The target was the MIP18 family-like domain-containing protein from Actinomycetes.

Target sequence: MTTPTTPSPTTVADVEEAMRDVIDPELGINVVDLGLVYGIMLEQNTAVIDMTLTSAACPLTDVIEDQSAQALDGLVDGFRINWVWMPPWGPEKITSDGREQMRALGFNI

Starting binder, a nanobody (VHH): QLQLVESGGGLVQAGGSMRLSCAASRNISGYIPGWHRQAPGKQRELVAKILALITDYADSVKGRFTISRDNTKNTVYLQMNSLKVEDTAVYYCAATPIFEAESYWGQGTQVTVSS

Backbone model:
């Protein structure tokens, strides 16, 4: 069995994995494990990412957009982040890996 | 060095409410702020801590106390409701750098709950 002769198309899963390189600058935990990524769509190799924040702090959106550009460079032809506030984020959205990191910081979560 | 100053303590009747404030001398992004307390003859115990919207409380205060922070004022709050005599203690503000073990501590503020 050999690998394909051409690269496989980028998938939503590939974009999600790349977004694990994007770090919430206040928490030091990636946005996927914090449950901040509400959805990912691919429109002709352009990623549309629905995201929220743990707070409504405007300066953090610029940092996350810059990191996302670096994380997705070469993987997609373009991307945009669609900032959403509904449903409101809560700690229940944190993944098991994110909870493990929060427990290492001393939180009973 | 980071300095923390507590305020808002005092005497309150059981069943009453009180809000403690902790003013930080600089921005506390990158720290885990929290409140601890030490009752007479007891060891200091964690009361509450907060990182972003993630909070953690001692079982004895869950549902009665709320920790919050105001990043624009570099201030951390502890709202204490339905106070009991056993809540009587010196309350200390603390801030722990996320990537380090050593915490910065305030000097404490006395809270006395009378029956």
């Amino acid at each position: 069995m050999t690998t394909p002769t051409t690269p496989s198309p980028t998938t939503v899963a590939d974009v999600e994995e790349a977004m694990r390189d994007v770090i919430d600058p206040e928490l030091g935990i990636n946005v996927v494990d914090l449950g901040l990524v509400y959805g990912i769509m691919l429109e002709q190799n352009t990623a549309v990412i629905d995201m929220t924040l743990t707070s409504a702090a405007c300066p953090l959106t610029d940092v996350i957009e810059d990191q996302s550009a670096q994380a997705l460079d070469g993987l997609v032809d373009g991307f945009r982040i669609n900032w959403v506030w509904m449903p409101p984020w809560g700690p229940e959205k944190i993944t098991s890996d994110g909870r493990e990191q929060m427990r290492a910081l001393g939180f009973n979560i | 060095q980071l300095q923390l100053v507590e305020s808002g303590g005092g005497l309150v009747q059981a069943g009453g409410s009180m809000r403690l404030s902790c003013a930080a001398s600089r921005n506390i992004s990158g720290y885990i702020p929290g409140w601890h307390r030490q009752a007479p003859g007891k060891q200091r115990e964690l009361v509450a801590k907060i990182l972003a919207l993630i909070t953690d409380y001692a079982d004895s205060v869950k549902g009665r106390f709320t920790i919050s922070r105001d990043n624009t004022k570099n201030t951390v709050y502890l709202q204490m409701n339905s106070l009991k005599v056993e809540d009587t203690a010196v309350y200390y503000c603390a801030a722990t750098p996320i990537f380090e073990a050593e915490s910065y501590w305030g000097q404490g503020t006395q809270v006395t709950v009378s029956s």

None of these binders was made or assayed; all structures and binding effects are predictions.

## Mutant 1

Lys49Gln, Ile50Lys, Ile54Arg and Thr55Leu, all in CDR2, lowered predicted affinity relative to the starting design, which remained the reference. Binder Ile54 had rested against the target's Trp89, Ile94, Met102 and Phe107, while binder Lys49 hydrogen-bonded to the backbone of target Gly106. The mutant could not be placed reliably, but a charged arginine plausibly suited that hydrophobic patch poorly.

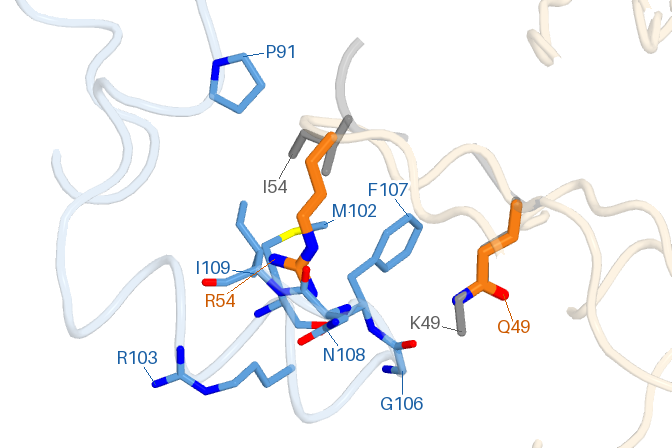
Ile54Arg and Lys49Gln laid onto the earlier pose near target Met102, Gly106 and Phe107, with old side chains gray, new ones orange and target residues blue. Each close-up shows one of several predicted models, with close polar atoms joined by dashes; the text counts only contacts that most of the models share.

## Mutant 2

Ser29Leu (CDR1), Ala52Ser and Ile54Phe (CDR2), and Phe99Tyr (CDR3) were together predicted to be helpful, and this mutant became the reference. The larger Phe54 kept isoleucine's partners and also reached target Leu27, Pro91 and Ile109. Ser52 added contact with target Glu26 and a hydrogen bond to target Thr54. Two previously idle binder positions joined in: Leu29 lay against target Pro25 and Glu26, and Tyr99 hydrogen-bonded to the backbone of target Gly28. Any of these could have contributed.

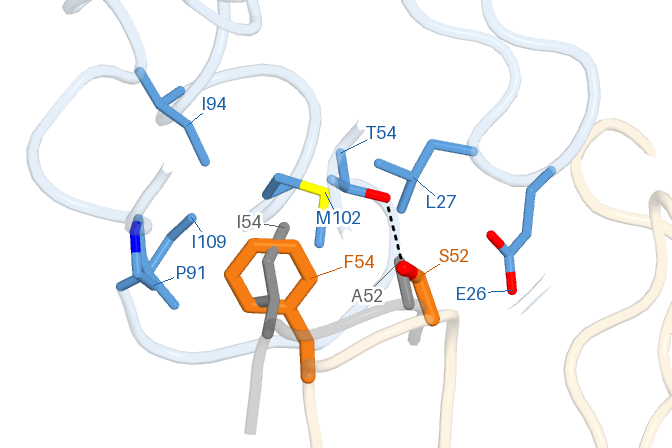
Ile54Phe and Ala52Ser with target Glu26, Leu27, Thr54, Ile94 and Met102.

## Mutant 3

With Ile32Leu in CDR1 and Leu53His in CDR2, predicted affinity was lower. Leu32 kept target Phe107 but lost Leu105, and His53 touched target Thr54 instead of Trp89. Binder Phe54 also lost target Ile94. Thinner hydrophobic packing was a likely cause.

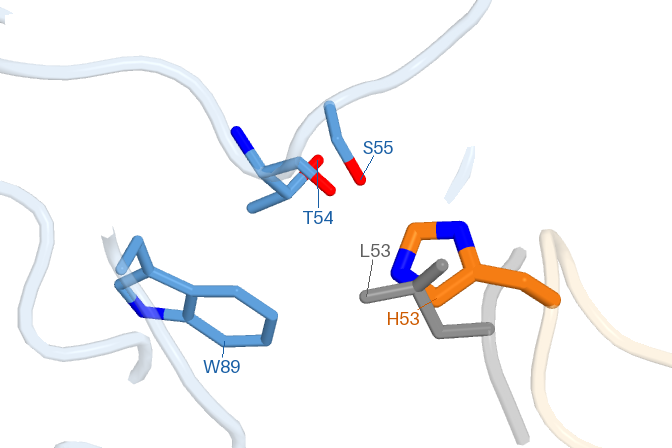
Leu53His beside target Thr54, Ser55 and Trp89.

## Mutant 4

Leu29Phe, Ser52Arg, Leu53Val and Phe54Asp were predicted to be very harmful as a set. No dependable pose emerged. Aspartate put a charge where the binder's ring had met the target's hydrophobic patch, and arginine may have been too long for serine's place beside target Glu26, Leu27 and Thr54.

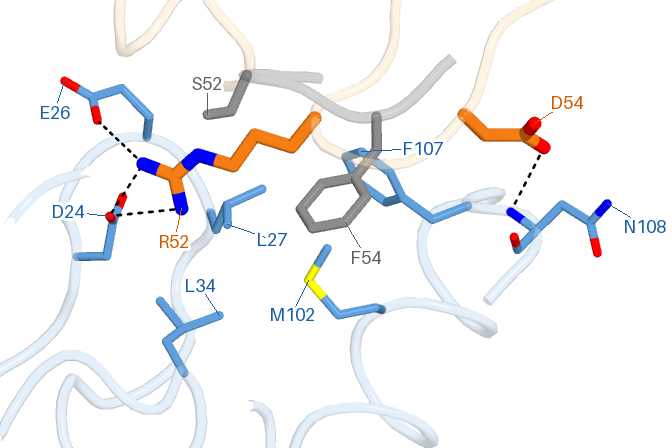
Ser52Arg and Phe54Asp with target Glu26, Leu27, Met102 and Phe107.

## Mutant 5

The CDR2 changes Lys49Met, Ser52Tyr and Leu53Thr gave much lower predicted affinity, and the binder's placement was uncertain. Methionine could not replace lysine's hydrogen bond, which in this reference went to the backbone of target Leu105. Tyrosine may also have crowded its site, and threonine offered target Trp89 less nonpolar surface.

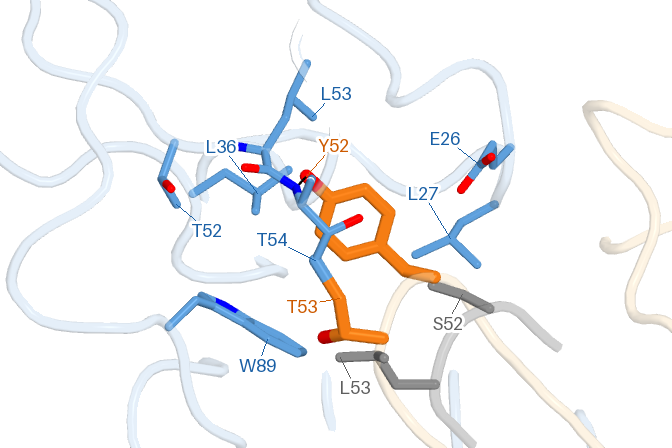
Ser52Tyr and Leu53Thr near target Glu26, Leu27, Thr54 and Trp89.

## Mutant 6

After Leu29Asn, Ile50Phe and Leu53His, predicted affinity fell sharply. The new contacts could not be trusted. In the reference, binder Leu29 had covered target Pro25 and Glu26, and binder Leu53 had met target Trp89, so polar replacements may have weakened both sites. Binder Ile50 had only grazed target Phe107.

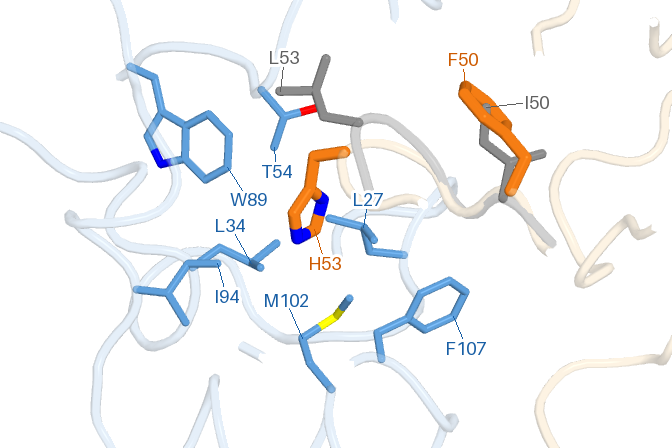
Leu53His and Ile50Phe laid onto the earlier pose, with target Thr54, Trp89 and Phe107.

## Mutant 7

Lys49Trp, Ser52His and Thr55Phe put rings into CDR2 and were predicted to be strongly harmful. The model settled on no clear binding mode. The added bulk may have disrupted the hydrogen bonds from binder Lys49 and Ser52 to target Leu105 and Thr54, respectively. Binder Thr55 had made only marginal contact.

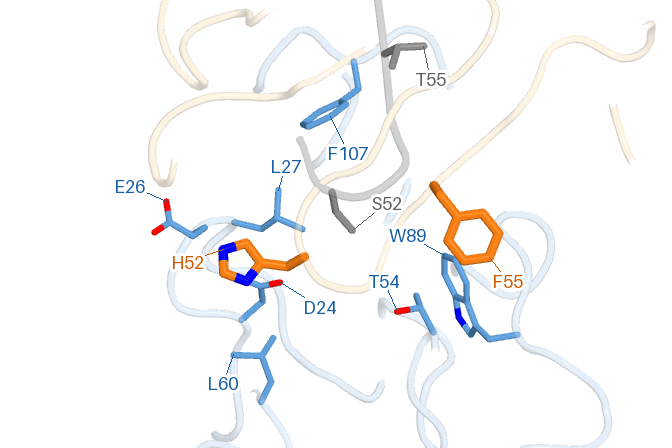
Ser52His and Thr55Phe with target Glu26, Leu27, Thr54 and Phe107.

## Mutant 8

Combining Ile50Val, Leu51Phe and Asp56Thr in CDR2 with Ile98Leu in CDR3 left predicted affinity far lower. Previously, Leu51 had touched target Leu27 and Phe107, Asp56 target Phe107, and Ile98 target Leu105. Altered side-chain shapes may have spoiled this fit, but without a reliable pose the cause stayed open.

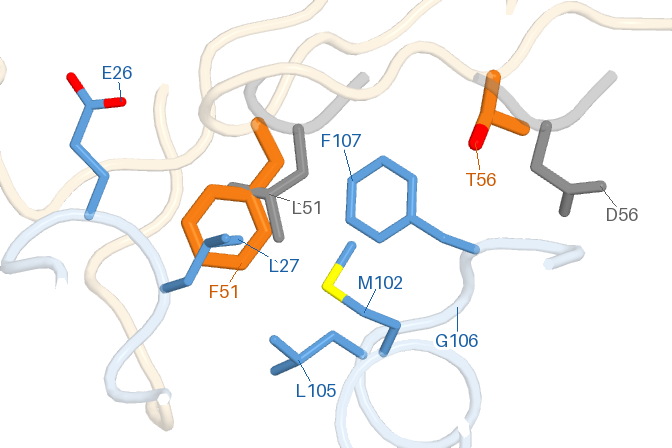
Leu51Phe and Asp56Thr near target Leu27, Leu105 and Phe107.

## Mutant 9

Gly30Ile, Leu51Tyr, Leu53Tyr and Thr55Trp were predicted to do considerable harm. Every change enlarged a binder residue, and no convincing complex resulted. Crowding was a reasonable guess, since the two leucines already touched target Leu27, Phe107 and Trp89.

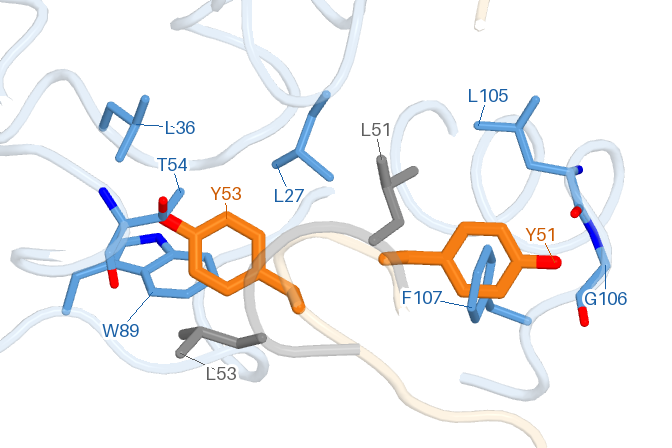
Leu53Tyr and Leu51Tyr laid onto the earlier pose, with target Leu27, Trp89 and Phe107.

## Mutant 10

Leu29Tyr in CDR1 and Leu51Tyr in CDR2 made predicted affinity much lower and left the pose unresolved. As in mutants 8 and 9, a large ring at binder position 51 may have fitted poorly against target Leu27 and Phe107. Replacing the leucine that met target Pro25 and Glu26 could equally have mattered.

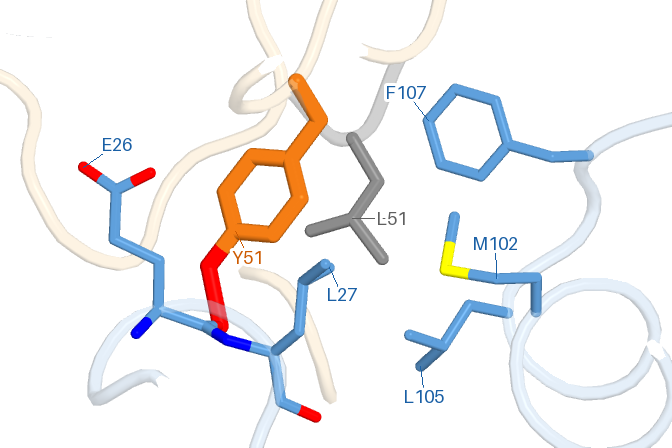
Leu51Tyr among target Leu27, Met102, Leu105 and Phe107.

## Mutant 11

The single CDR2 change Leu53Ile raised predicted affinity and was carried into the reference. Isoleucine kept the contact with target Trp89 and added Pro91. Because the two side chains match in size and are similarly hydrophobic, the gain probably came from shape, with branching nearer the backbone suiting this surface.

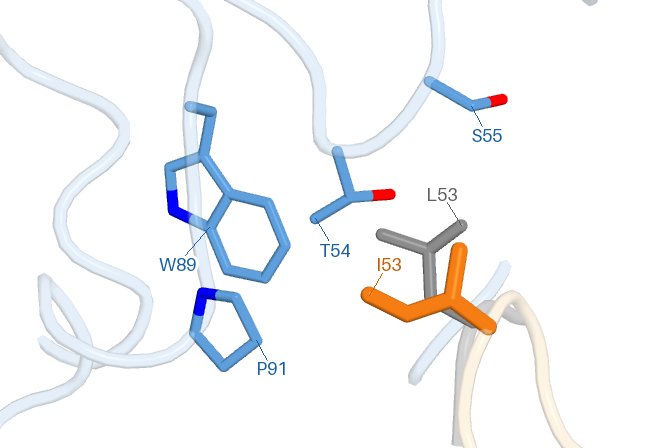
Leu53Ile beside target Thr54, Trp89 and Pro91.

## Mutant 12

Lys49Tyr paired with Ile98Val was predicted to be very harmful. No pose was secure enough to interpret. Tyrosine removed the amine that had bonded to the backbone of target Leu105, and valine shortened a CDR3 side chain that had reached target Leu27 and Leu105. Either loss might have been responsible.

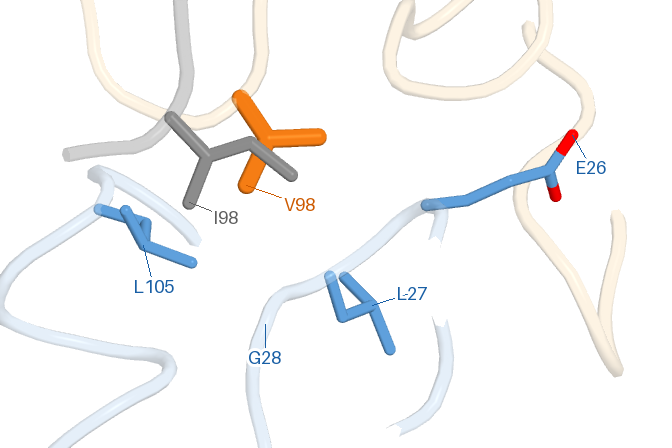
Ile98Val with target Leu27, Gly28 and Leu105.

## Mutant 13

With Ile28Leu, Gly30Gln and Pro33Thr in CDR1, predicted affinity was higher, and all three entered the reference. Where glycine had scarcely reached target Pro25, Gln30 hydrogen-bonded to that residue's backbone, lay against target Pro25 and Gly28, and made a backbone-to-backbone hydrogen bond with target Glu26. Binder Leu28 and Thr33 made no lasting contact, though they may have shaped the loop.

Elsewhere in the binder, framework Arg69 gained a salt bridge to target Glu26, Leu29 lost target Pro25 and Leu60, and the Lys49 hydrogen bond moved from target Leu105 to Gly106.

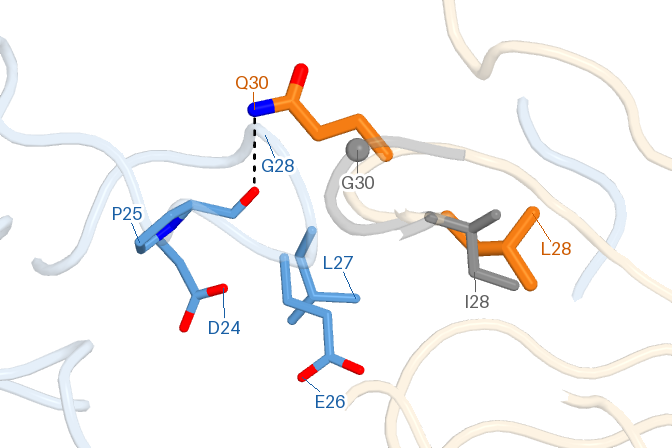
Gly30Gln and Ile28Leu with the target loop from Asp24 to Gly28.

## Mutant 14

Lys49Tyr and Thr55Ile lowered predicted affinity greatly, with no trustworthy placement of the binder. Thr55 had merely brushed target Phe107, whereas Lys49 had lain against it and bonded to the backbone of target Gly106. Losing lysine seemed the likelier cause, in line with mutant 12, although it was never tried alone.

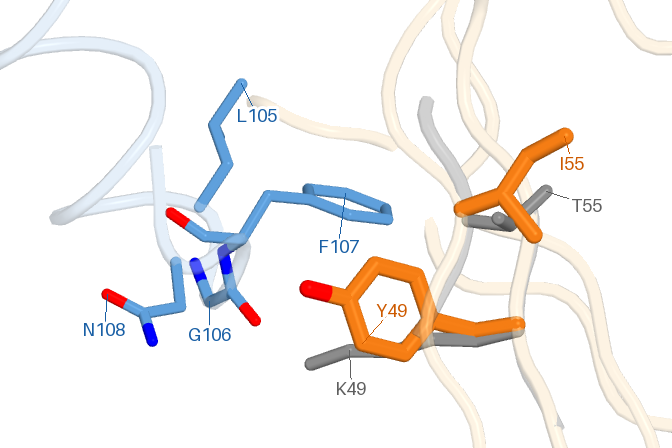
Lys49Tyr and Thr55Ile laid onto the earlier pose, near target Gly106 and Phe107.

## Mutant 15

Leu51His in CDR2 and Ile98Asn in CDR3 were predicted to be helpful, giving a new reference. His51 kept leucine's contacts with target Leu27 and Phe107. Asn98 stayed against target Leu105 and added a hydrogen bond to the backbone of target Leu27. Binder Tyr99 gained packing with target Ala104 and Leu105, while binder Lys49 lost its packing with target Gly106. The pair apparently added polar bonding at little cost in hydrophobic contact.

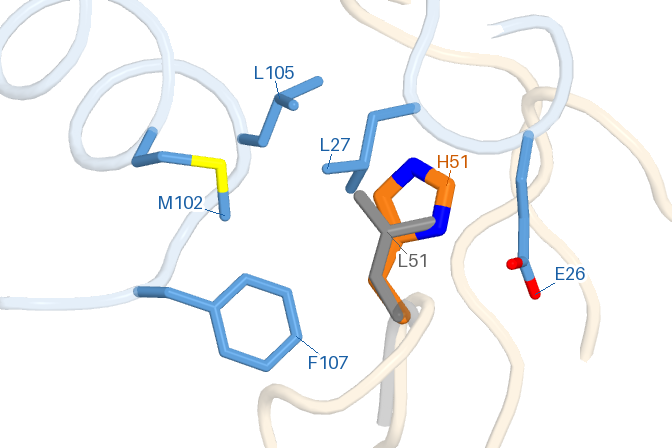
Leu51His among target Leu27, Met102, Leu105 and Phe107.

## Mutant 16

Ile50Leu, His51Tyr, Thr55Val and Asn98Gly produced much lower predicted affinity. Gly98 gave up the hydrogen bond to target Leu27 and most contact with Leu105, and binder framework Asn71 lost its bond to target Glu26. Tyr51 took up a bond to the target's Leu27 backbone and contact with Leu105, and binder Phe54 and Asp56 gained packing, but these evidently did not compensate. Binder positions 50 and 55 stayed peripheral. Glycine may also have loosened CDR3.

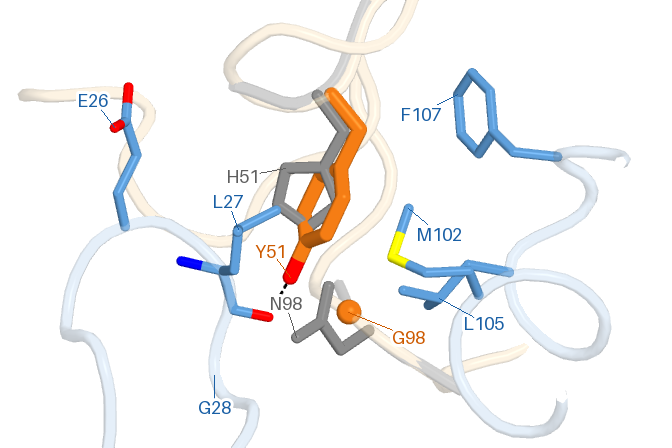
His51Tyr and Asn98Gly with target Glu26, Leu27, Leu105 and Phe107.

## Mutant 17

Gln30Gly and His51Leu restored two starting residues and were predicted to be harmful. Leu51 had the same partners as histidine, while Gly30 made only a backbone hydrogen bond to target Pro25. Target Glu26 lost its bonds to binder residues 30, 69 and 71. That weakened network probably outweighed the packing regained by binder Leu29 and Lys49.

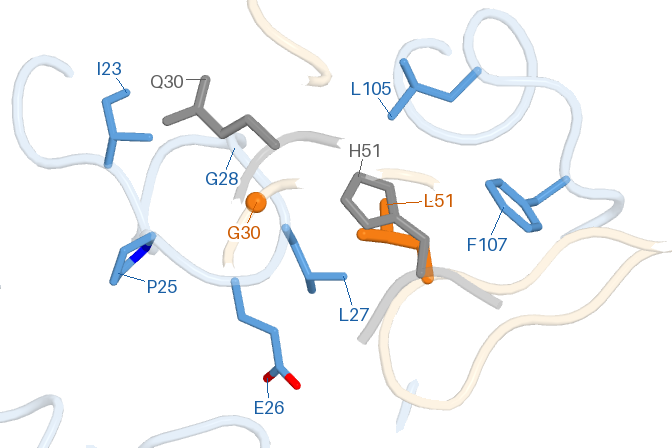
His51Leu and Gln30Gly near target Pro25, Glu26, Leu27 and Phe107.

## Mutant 18

For Ser52Asp with Ile53Val, both in CDR2, predicted affinity was higher, and both were kept. Asp52 stayed against target Glu26 and Leu27 and made a hydrogen bond to target Thr54, which serine had by then lost. Val53 retained target Trp89 and added Thr54. These gains seemingly outweighed placing a negative charge close to target Glu26, perhaps because binder Arg69 helped balance it.

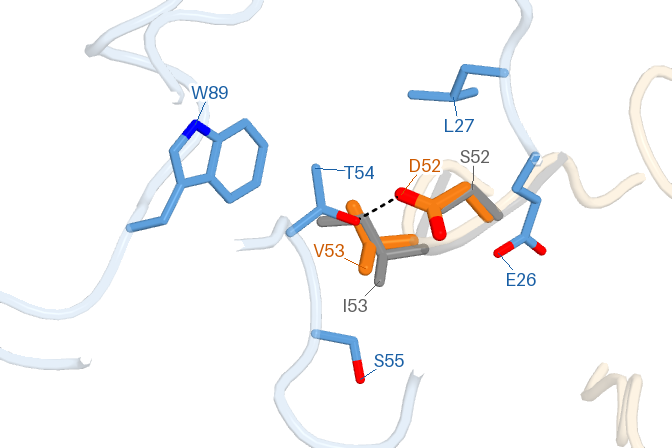
Ser52Asp and Ile53Val with target Glu26, Leu27, Thr54 and Trp89.

## Mutant 19

Phe54Val and Tyr99Phe together were predicted to be highly harmful. The smaller Val54 still met target Met102, Phe107 and Ile109 but no longer reached Leu27 or Ile94, and Phe99 lost target Ala104. Binder Val53 parted from target Thr54, and the salt bridge between binder Arg69 and target Glu26 disappeared. A new hydrogen bond from binder His51 to the backbone of target Leu27 was apparently too little to offset this.

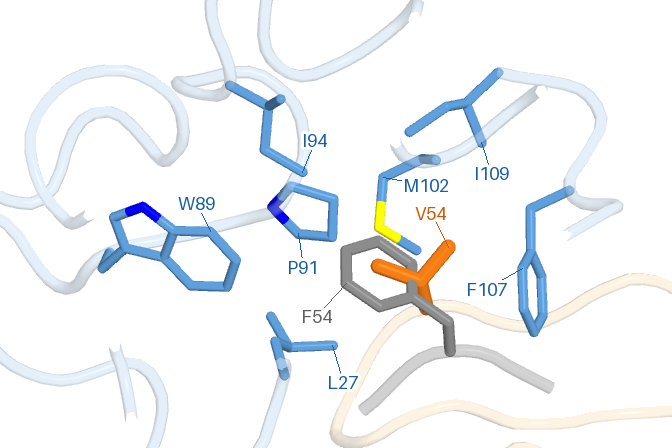
Phe54Val among target Leu27, Ile94, Met102, Phe107 and Ile109.

## The final design

Mutant 18 was the best overall, with a confidently modelled interface and far higher predicted affinity than the start. It carried Ile28Leu, Ser29Leu, Gly30Gln, Pro33Thr, Leu51His, Ala52Asp, Leu53Val, Ile54Phe, Ile98Asn and Phe99Tyr.

Final sequence: QLQLVESGGGLVQAGGSMRLSCAASRNLLQYITGWHRQAPGKQRELVAKIHDVFTDYADSVKGRFTISRDNTKNTVYLQMNSLKVEDTAVYYCAATPNYEAESYWGQGTQVTVSS

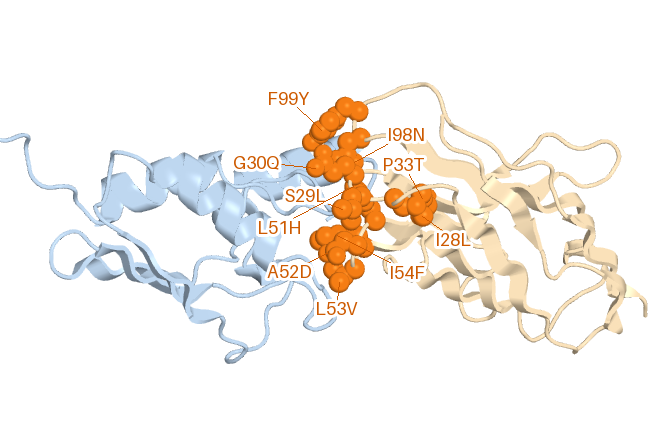
The final complex, with the target pale blue, the binder pale orange and side chains that differ from the start as orange spheres.

## What the target wants

The predictions favored covering the target's hydrophobic surface with well-fitted side chains. Binder position 54 did best with a large nonpolar ring spanning target Leu27, Ile94, Met102, Phe107 and Ile109. Position 53 suited a beta-branched hydrophobic residue against target Trp89; only Leu53Ile was tried in isolation, so the other preferences were inferred from combinations. Binder Ile32 and Tyr99 covered target Leu105, and position 51 accepted leucine or histidine against target Leu27 and Phe107.

They also favored polar partners for the target's loops. Binder Gln30, Arg69 and Asn71 converged on target Glu26. Binder Asn98 and Lys49 bonded to the target backbone at Leu27 and Gly106, respectively, and a small serine or aspartate at binder position 52 could reach target Thr54.

On the binder, the predictions argued against a charged or small residue at 54, bulky residues at 52, phenylalanine or tyrosine at 51, polar or aromatic residues at 53, glycine at 98 and replacement of Lys49. Positions 50 and 55 hardly reached the target, and no mutant that changed them improved predicted affinity.